# An antibody Fv against the helix-and-loop face of a DUF2384 protein

The surface covered by this antibody Fv lay on a DUF2384 domain-containing protein from Pseudomonas monteilii. It combined short stretches of helix with a loop carrying proline, glycine and charged residues.

Target sequence: MDHSERVWLLAEQVLGDKVKAAIWLSLPRADFDGCSAAEILGERNGCQRVIELLERLLNEHAGCTALAKATALH

Starting Fv: VH: QVQLQQSGAELVKPGASVKISCKASGYTFTFFFMNWVKQRPGKGLEWIGQIFPSIGLINYNGKFKGKATLTADKSSSTAYMQFSSLTSEDSAVYFCARTGGRGGPGLAYWGQGTTLTVSS VL: DIQMTQTTSSLSASLGDRVSISCRASQDVNKYLNWYQQKPDGTVKLLIHYASNLHSGVPSRFSGSGFGTDYSLTITNLEQEDIATYFCQQRGGIVWTFGAGTKLEIK

Computed backbone of the complex, before any changes:
């Protein structure tokens, strides 16, 4: 499996669908000096940097989901 | 060196369909988004959308969704854009453009353009 | 969609001059702003990304600046090869949009 394919599949999993994944991967980021995540995939360790970012987002997403559920019970 | 070679000019009638190609060389085709841009005189440039050839992920400008269909053939390193139900408003030069990588994000590499003329 | 406005459609200058080309966004684009050069033969090249970062191989006489909604491209020591149309483009939104372009002529 291509390393970039792993990143795309993980992004789809974390963000919920292919369109959201494509949007997220194509948006520029200040922490990548104006590059998008997709644009750094070809760099040495670029895929790993993006995987780590997606894993952090997954942890934040899970936390947000839990908070939203708790808020709705009010 | 990165090269994007587009198919030749097209002259078609209203209501027809057309498929424009963009053959990539000098890089790993599947690792980069391929973008399409429309240029009409006096109307500037319009981004049509992008495709990631590795797994066929597509993001369209909503203005062109339903008008343009983006595809890619990994075995030939060729991206395609197909239009349907052509009108005179579709007459333009169409570019394919690859996103950059390190040192050149955005539309770093451009094809030579394909002129489409829709005329009765 | 974010509208990009280049109010100057064309300008004329002399060799060796300094010119600036303005670009205004309809909302904050957070420096996610690129500049492109289109030569008369139709060839398009990326000049500047992230408002001020010079693309590899572009002469240092090109520079970009700005933040928020107001951006500019500056060219110093104009050369004959600088005859072109210059486009700004934002990529801060989901839909990327371009300015209408500024055509530069050299007398």
């Amino acid at each position: 499996m291509d390393h970039s394919e792993r990143v795309w599949l993980l992004a789809e999993q974390v963000l919920g669908d292919k369109v959201k994944a494509a949007i997220w991967l194509s948006l520029p980021r200040a922490d990548f000096d104006g590059c998008s995540a997709a644009e750094i995939l070809g760099e040495r360790n670029g895929c790993q940097r993006v995987i780590e970012l997606l894993e952090r987002l997954l942890n934040e997403h899970a936390g947000c989901t839990a908070l939203a559920k708790a808020t709705a019970l009010h | 060196q990165v090269q994007l070679q587009q198919s030749g000019a097209e002259l078609v009638k209203p209501g027809a369909s057309v498929k424009i190609s963009c053959k990539a060389s000098g890089y790993t085709f599947t690792f980069f988004f391929m973008n399409w841009v429309k240029q009409r005189p006096g109307k500037g440039l319009e981004w049509i959308g992008q495709i990631f050839p590795s797994i066929g992920l597509i993001n369209y400008n909503g203005k062109f969704k339903g008008k343009a269909t983006l595809t890619a053939d990994k075995s030939s390193s060729t991206a395609y854009m197909q239009f349907s139900s052509l009108t005179s408003e579709d007459s333009a030069v169409y570019f394919c453009a690859r996103t950059g990588g390190r040192g050149g994000p955005g539309l770093a590499y451009w094809g030579q353009g394909t002129t489409l003329t829709v005329s009765s | 969609d974010i509208q990009m406005t280049q109010t100057t459609s064309s300008l004329s200058a002399s060799l060796g001059d300094r010119v600036s080309i303005s670009c205004r966004a309809s909302q904050d684009v957070n420096k996610y702003l690129n500049w492109y050069q289109q030569k008369p033969d139709g060839t398009v090249k990326l000049l500047i990304h992230y408002a001020s970062n010079l693309h590899s191989g572009v002469p240092s006489r090109f520079s970009g600046s700005g933040f928020g909604t107001d951006y500019s491209l500056t060219i110093t020591n104009l050369e004959q090869e600088d005859i072109a149309t210059y486009f700004c483009q934002q990529r801060g939104g989901i839909v990327w949009t371009f300015g209408a372009g500024t055509k530069l002529e050299i007398k």

All structures here were modeled, so every effect on binding is a prediction rather than a measurement. Binder residues are marked HC (heavy chain) or LC (light chain), and unmarked residues belong to the target. Numbering runs sequentially along each chain. Each mutant was built on, and compared with, the current lead, meaning the best design up to that point.

## The loop from P28 to C35

The first mutant was LC Y32->H/LC I94->T. LC Y32, in CDR-L1, had rested against P28, R29 and G34 and hydrogen-bonded to the A30 backbone, while LC I94, in CDR-L3, had lain against I23. According to the structural model, the pair decreased binding. No reliable pose emerged. Both new side chains were smaller and more polar, so lost nonpolar packing was a plausible cause.

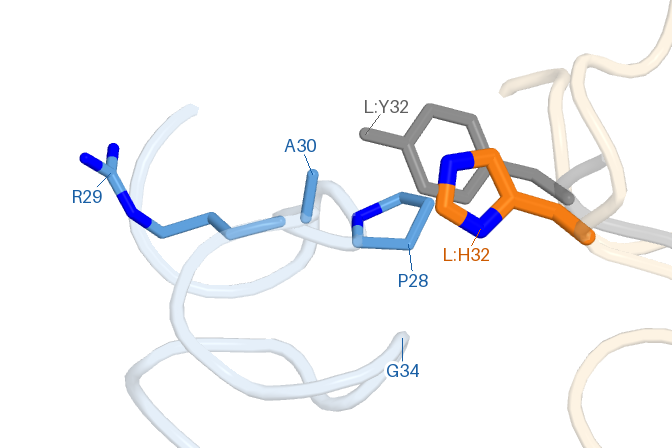
LC Y32->H beside target P28, R29, A30 and G34, with the old side chain gray, the new one orange and target residues blue. Each close-up shows one of several predicted models, with close polar atoms joined by dashes; some don't hold up in repeat predictions, and the text doesn't count them.

HC P105->H/LC Y32->E replaced the same tyrosine along with a CDR-H3 proline that had leaned on C35. Relative to the current lead, it seemed in the model to strongly disfavor complex formation. The Fv could not be placed with confidence. Glutamate offered no flat face to the loop, and removing proline may have loosened CDR-H3.

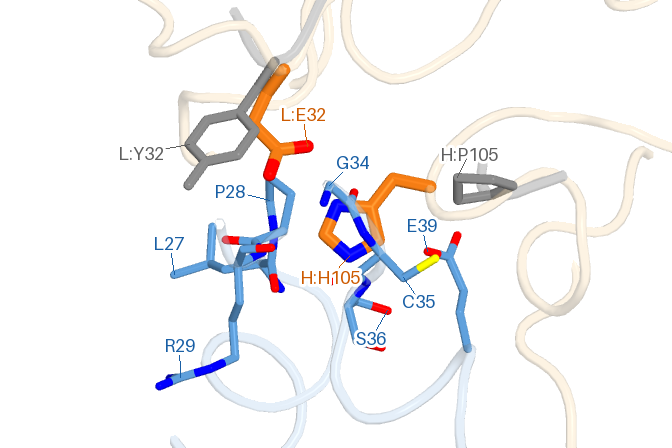
HC P105->H/LC Y32->E laid onto the earlier design's pose, near target P28, R29, G34 and C35.

HC N59->Q/HC P105->R paired another replacement of that proline with a longer amide in CDR-H2, where HC N59 had only brushed A22, I23 and S26. I'd call it a predicted loser for binding. The pose was again uncertain, so contacts could not show which substitution was responsible.

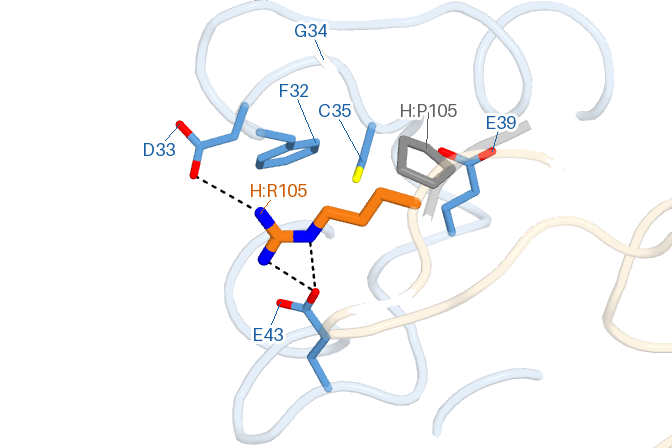
HC P105->R near the target's D33, G34, C35 and E39.

HC P105->E/HC G106->A altered both the proline against C35 and the glycine whose backbone had hydrogen-bonded to E39. As a variant of the current lead, it was a weaker binder in the model. The pose shifted, and neither new residue held a steady contact. HC F31 also left D2, HC F33 left W8 and HC L57 left K18. An acid near E39, or a reshaped CDR-H3 backbone, may have displaced the Fv.

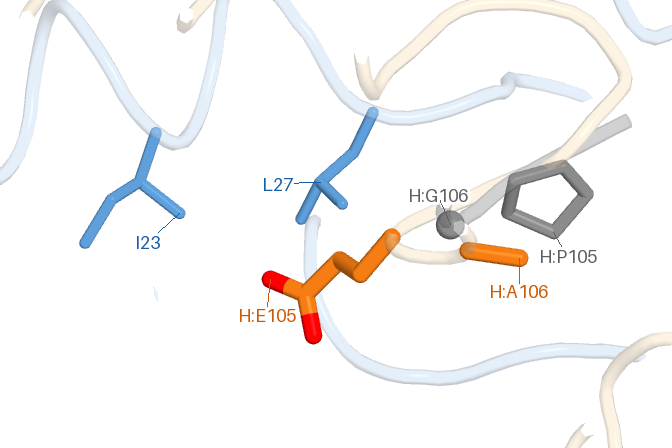
HC P105->E/HC G106->A with target I23 and L27, the old binder laid onto the new pose.

Next came HC T99->H/LC Y32->F. HC T99, in CDR-H3, had sat against E39, and LC Y32 had held its place on the loop. With this pair, predicted binding rose, and the mutant became the current lead. HC H99 still met E39, while LC F32 lost the hydrogen bond but packed against P28, R29, A30 and G34. HC N59 gained a hydrogen bond to S26 and HC P105 reached G34, although HC F31 left D2 and HC G106 lost its bond to E39. The tyrosine hydroxyl thus appeared dispensable, but the gain could not be assigned to either substitution alone.

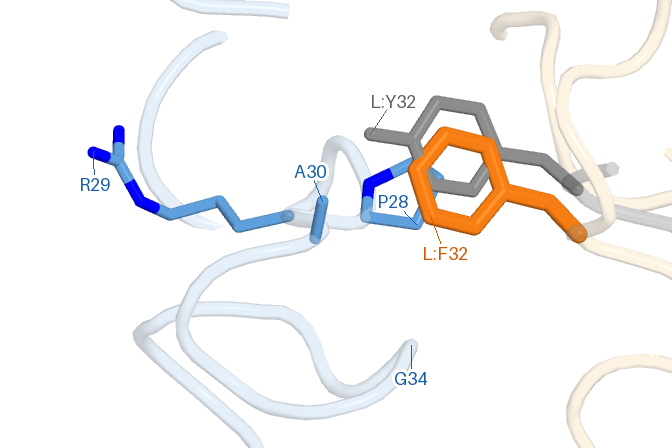
LC Y32->F beside target P28, R29, A30 and G34.

LC F32->H changed only the ring that now spanned those loop residues. The variant was predicted to be a worse binder than the current lead. Histidine kept just P28, while LC R91 lost P28 and LC I94 lost I23. A smaller, more polar ring probably covered the loop too poorly to keep its neighbors seated.

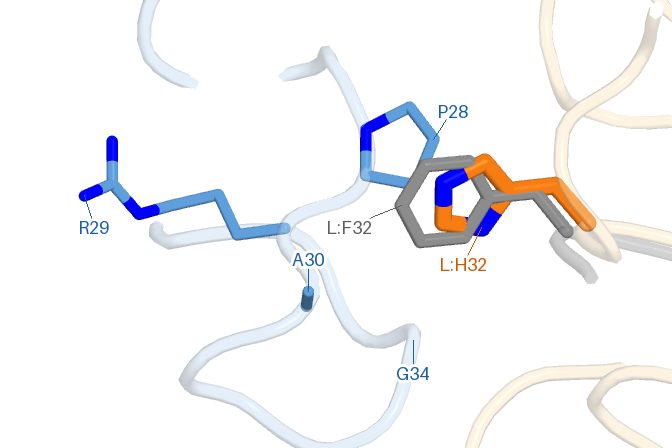
LC F32->H with target P28, R29, A30 and G34.

## Around S26, P28 and E39

HC R102->N/LC R91->L removed two arginines. HC R102, in CDR-H3, had lain against E43. LC R91, in CDR-L3, had formed a salt bridge with E39, packed against P28 and hydrogen-bonded to the S26 backbone. According to the structural model, the pair sharply decreased binding. No dependable pose remained, plausibly because this acidic patch had lost its positive partners.

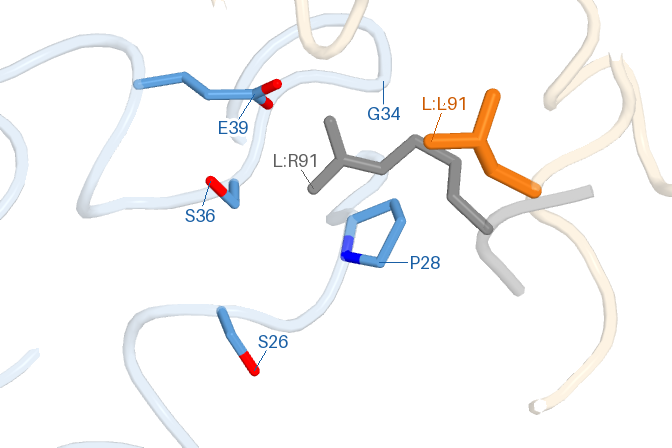
LC R91->L among target S26, P28, G34, S36 and E39.

HC L57->I/LC F32->W altered a CDR-H2 leucine touching W8 and A22, together with the phenylalanine on the loop. Relative to the current lead, it seemed in the model to greatly disfavor complex formation. HC I57 kept only W8. LC W32 preserved the ring's contacts, but LC Y50 lost D33 and G34, and LC R91 lost P28. The larger ring may have crowded its neighbors, though the isoleucine could also have contributed.

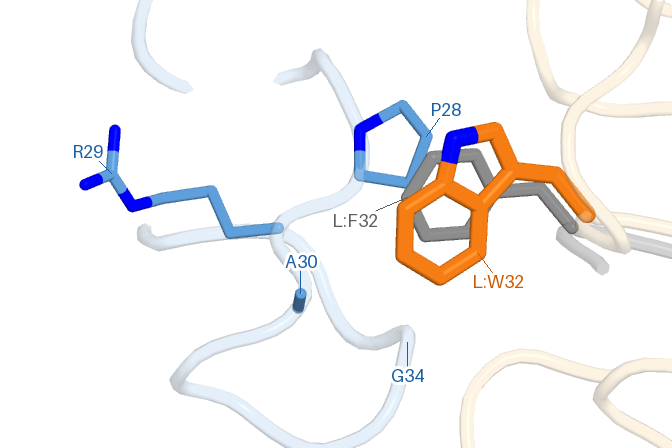
LC F32->W beside target P28, R29, A30 and G34.

HC G101->K added a positive side chain in CDR-H3, where glycine had grazed C35 and E43. I'd call this substitution a loser for predicted binding. Lysine barely reached E43 and formed no salt bridge. It may have sacrificed glycine's backbone freedom for nothing in return.

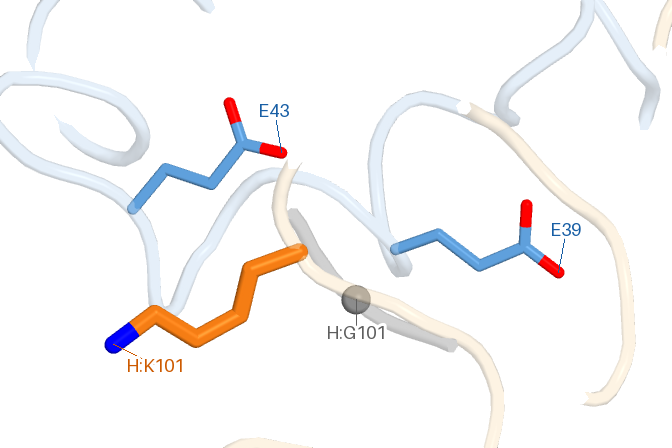
HC G101->K near target E39 and E43.

HC Q50->E turned an amide into an acid at a CDR-H2 position only lightly touching S26. As a variant of the current lead, it was expected to bind more weakly. Glutamate did hydrogen-bond to S26, and HC N59 gained packing and a hydrogen bond with the A22 backbone, while LC I94 left I23. The contacts did not explain the decline, though partly burying a charge may have cost more than the new bonds repaid.

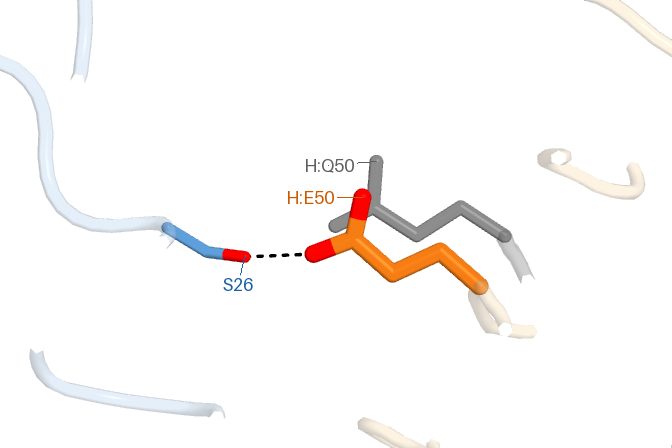
HC Q50->E next to target S26.

LC F32->D put a short acid in place of the ring covering P28, R29, A30 and G34. Binding dropped steeply, per the model, and no trustworthy pose was found. Even with R29 nearby, this site appeared to need nonpolar coverage more than an opposite charge.

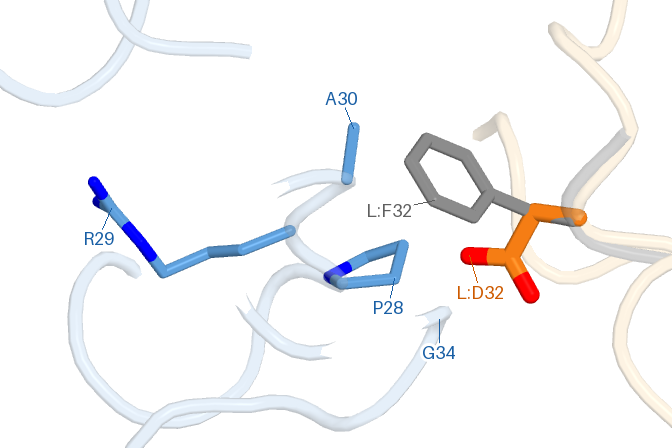
LC F32->D laid onto the earlier design's pose, beside target P28, R29, A30 and G34.

LC R91->E reversed the charge of the residue that had engaged S26, P28 and E39. This mutant was a worse predicted binder than the current lead. The pose moved, leaving glutamate barely in touch with P28. HC P105 lost C35, and LC Y50 lost D33 and G34. Trading a salt bridge for likely repulsion from E39 would account for the disruption.

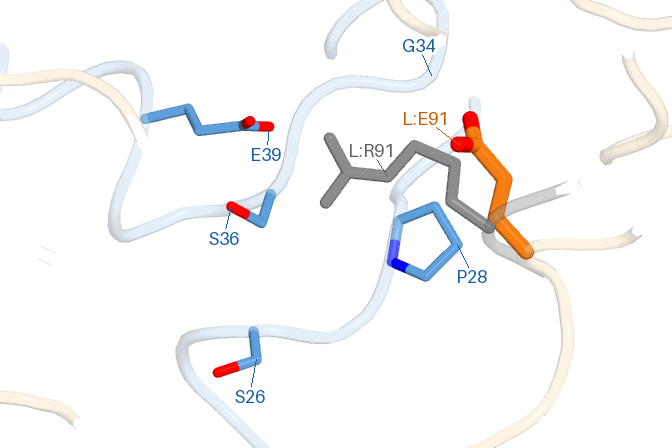
LC R91->E with target S26, P28, G34, S36 and E39.

LC G92->A added a methyl group at the neighboring CDR-L3 position, which had skimmed L27 and P28. According to the structural model, it increased binding, and it was carried into the current lead. Alanine touched the same residues just as lightly, but LC I94 gained packing against S26. The benefit may have been indirect, through a steadier CDR-L3.

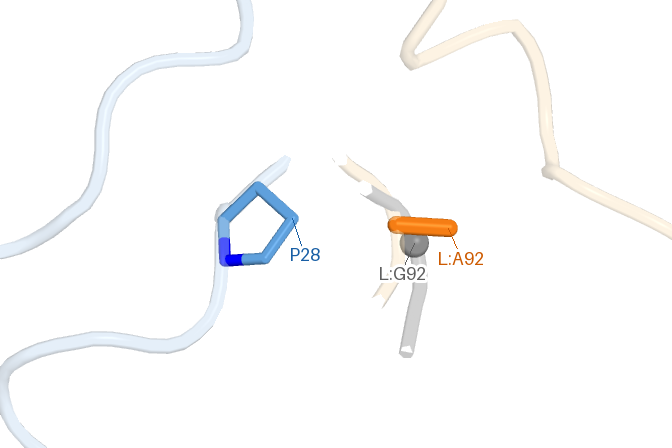
LC G92->A near target P28.

HC G104->H/LC R91->W introduced two aromatic rings. HC G104, in CDR-H3, had grazed C35. LC R91 had held P28 and E39, and by now hydrogen-bonded to the G34 backbone. Relative to the current lead, the pair seemed in the model to heavily disfavor complex formation. The pose could not be resolved. Tryptophan could not replace the salt bridge, and either ring may have been too bulky.

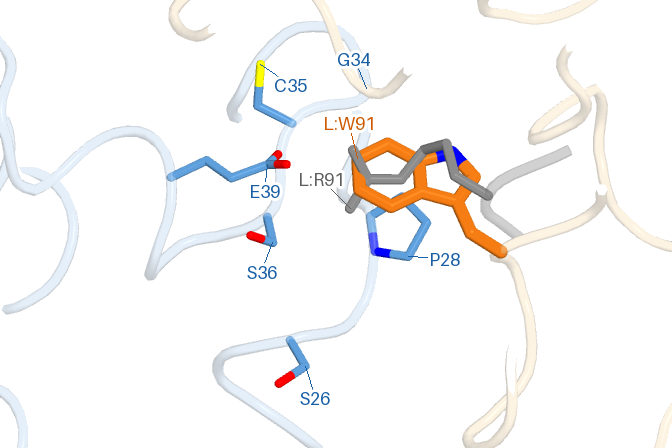
LC R91->W among target S26, P28, G34, C35, S36 and E39.

HC P105->Q/LC R91->K replaced the proline lying on G34 and C35, and the arginine linking P28, G34 and E39. I'd call it a predicted loser by a wide margin. Glutamine retained the proline's contacts, while lysine kept the E39 salt bridge but lost P28 and G34. Charge alone was apparently not enough: arginine's broad guanidinium group, proline's rigidity, or both may have mattered.

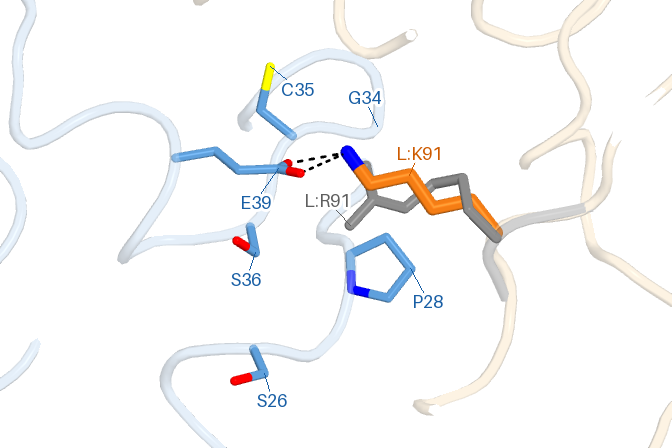
LC R91->K with target S26, P28, G34, C35, S36 and E39.

## The rim of the interface

HC G101->R/LC Y50->A changed the glycine near C35 and E43, plus a CDR-L2 tyrosine that had covered D33 and G34. As a variant of the current lead, it was modeled as a weaker binder. Arginine hydrogen-bonded to the G42 backbone, but alanine scarcely touched D33. Losing the ring probably hurt, although the earlier lysine result suggested that replacing HC G101 could carry its own cost.

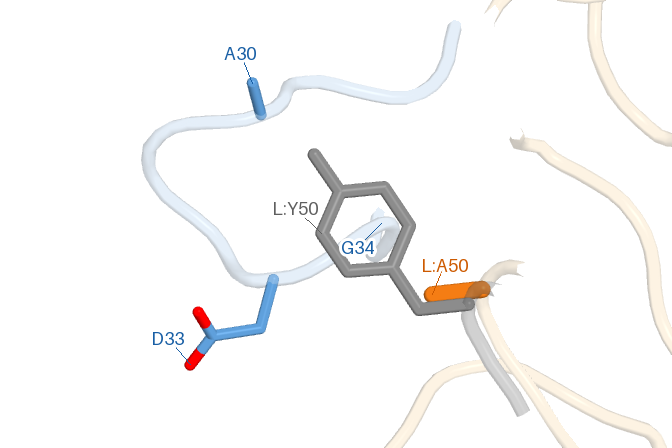
LC Y50->A near target A30, D33 and G34.

HC T30->N changed a CDR-H1 residue that had made no steady contact with the target. Binding rose, per the model, and this mutant became the current lead. Asparagine made no steady contact either, and HC F31 lost a contact with G42, so the contacts left the gain unexplained.

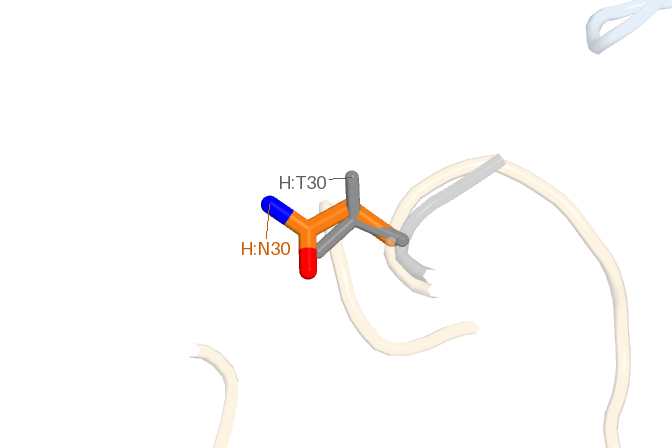
HC T30->N, with no target residue close enough to be drawn.

## The interface as a whole

The best design overall carried HC T30->N/HC T99->H/LC Y32->F/LC G92->A. It was predicted to bind far better than the starting Fv, with a confidently modeled interface.

Final Fv: VH: QVQLQQSGAELVKPGASVKISCKASGYTFNFFFMNWVKQRPGKGLEWIGQIFPSIGLINYNGKFKGKATLTADKSSSTAYMQFSSLTSEDSAVYFCARHGGRGGPGLAYWGQGTTLTVSS VL: DIQMTQTTSSLSASLGDRVSISCRASQDVNKFLNWYQQKPDGTVKLLIHYASNLHSGVPSRFSGSGFGTDYSLTITNLEQEDIATYFCQQRAGIVWTFGAGTKLEIK

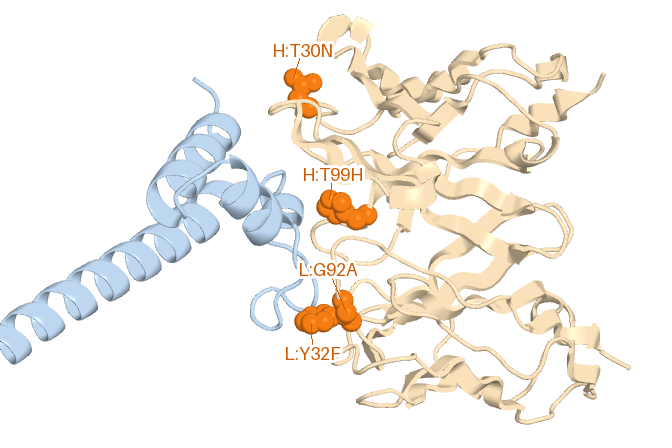
The whole final complex, with the target pale blue, the binder pale orange and side chains that differ from the start as orange spheres.

The predictions favored flat aromatic cover for the target's loop: phenylalanine at LC 32 over P28, R29, A30 and G34, with LC Y50 beside it on A30, D33 and G34. They favored arginine at LC 91, pairing with E39 while packing against P28, and a small alanine next door. Every lead kept HC P105 against C35 and HC R102 against E43, though neither was tested alone and the latter ended up close to the like charge of R44.

In the final model, HC H99 and HC F33 also met E39. The nonpolar HC F52, HC I55, HC L57 and LC I94 lay against L41, W8, A22 and L27, respectively. Neutral polar groups supplied hydrogen bonds, from HC S54 to D2 and S4 and from HC N59 to S26.

The predictions argued against histidine or acids at LC 32, acids at LC 91 and HC 50, and long basic side chains at HC 101. More tentatively, since these came only in pairs, they disfavored tryptophan at LC 32, replacing HC P105, trimming LC Y50, and putting leucine, tryptophan or even lysine at LC 91.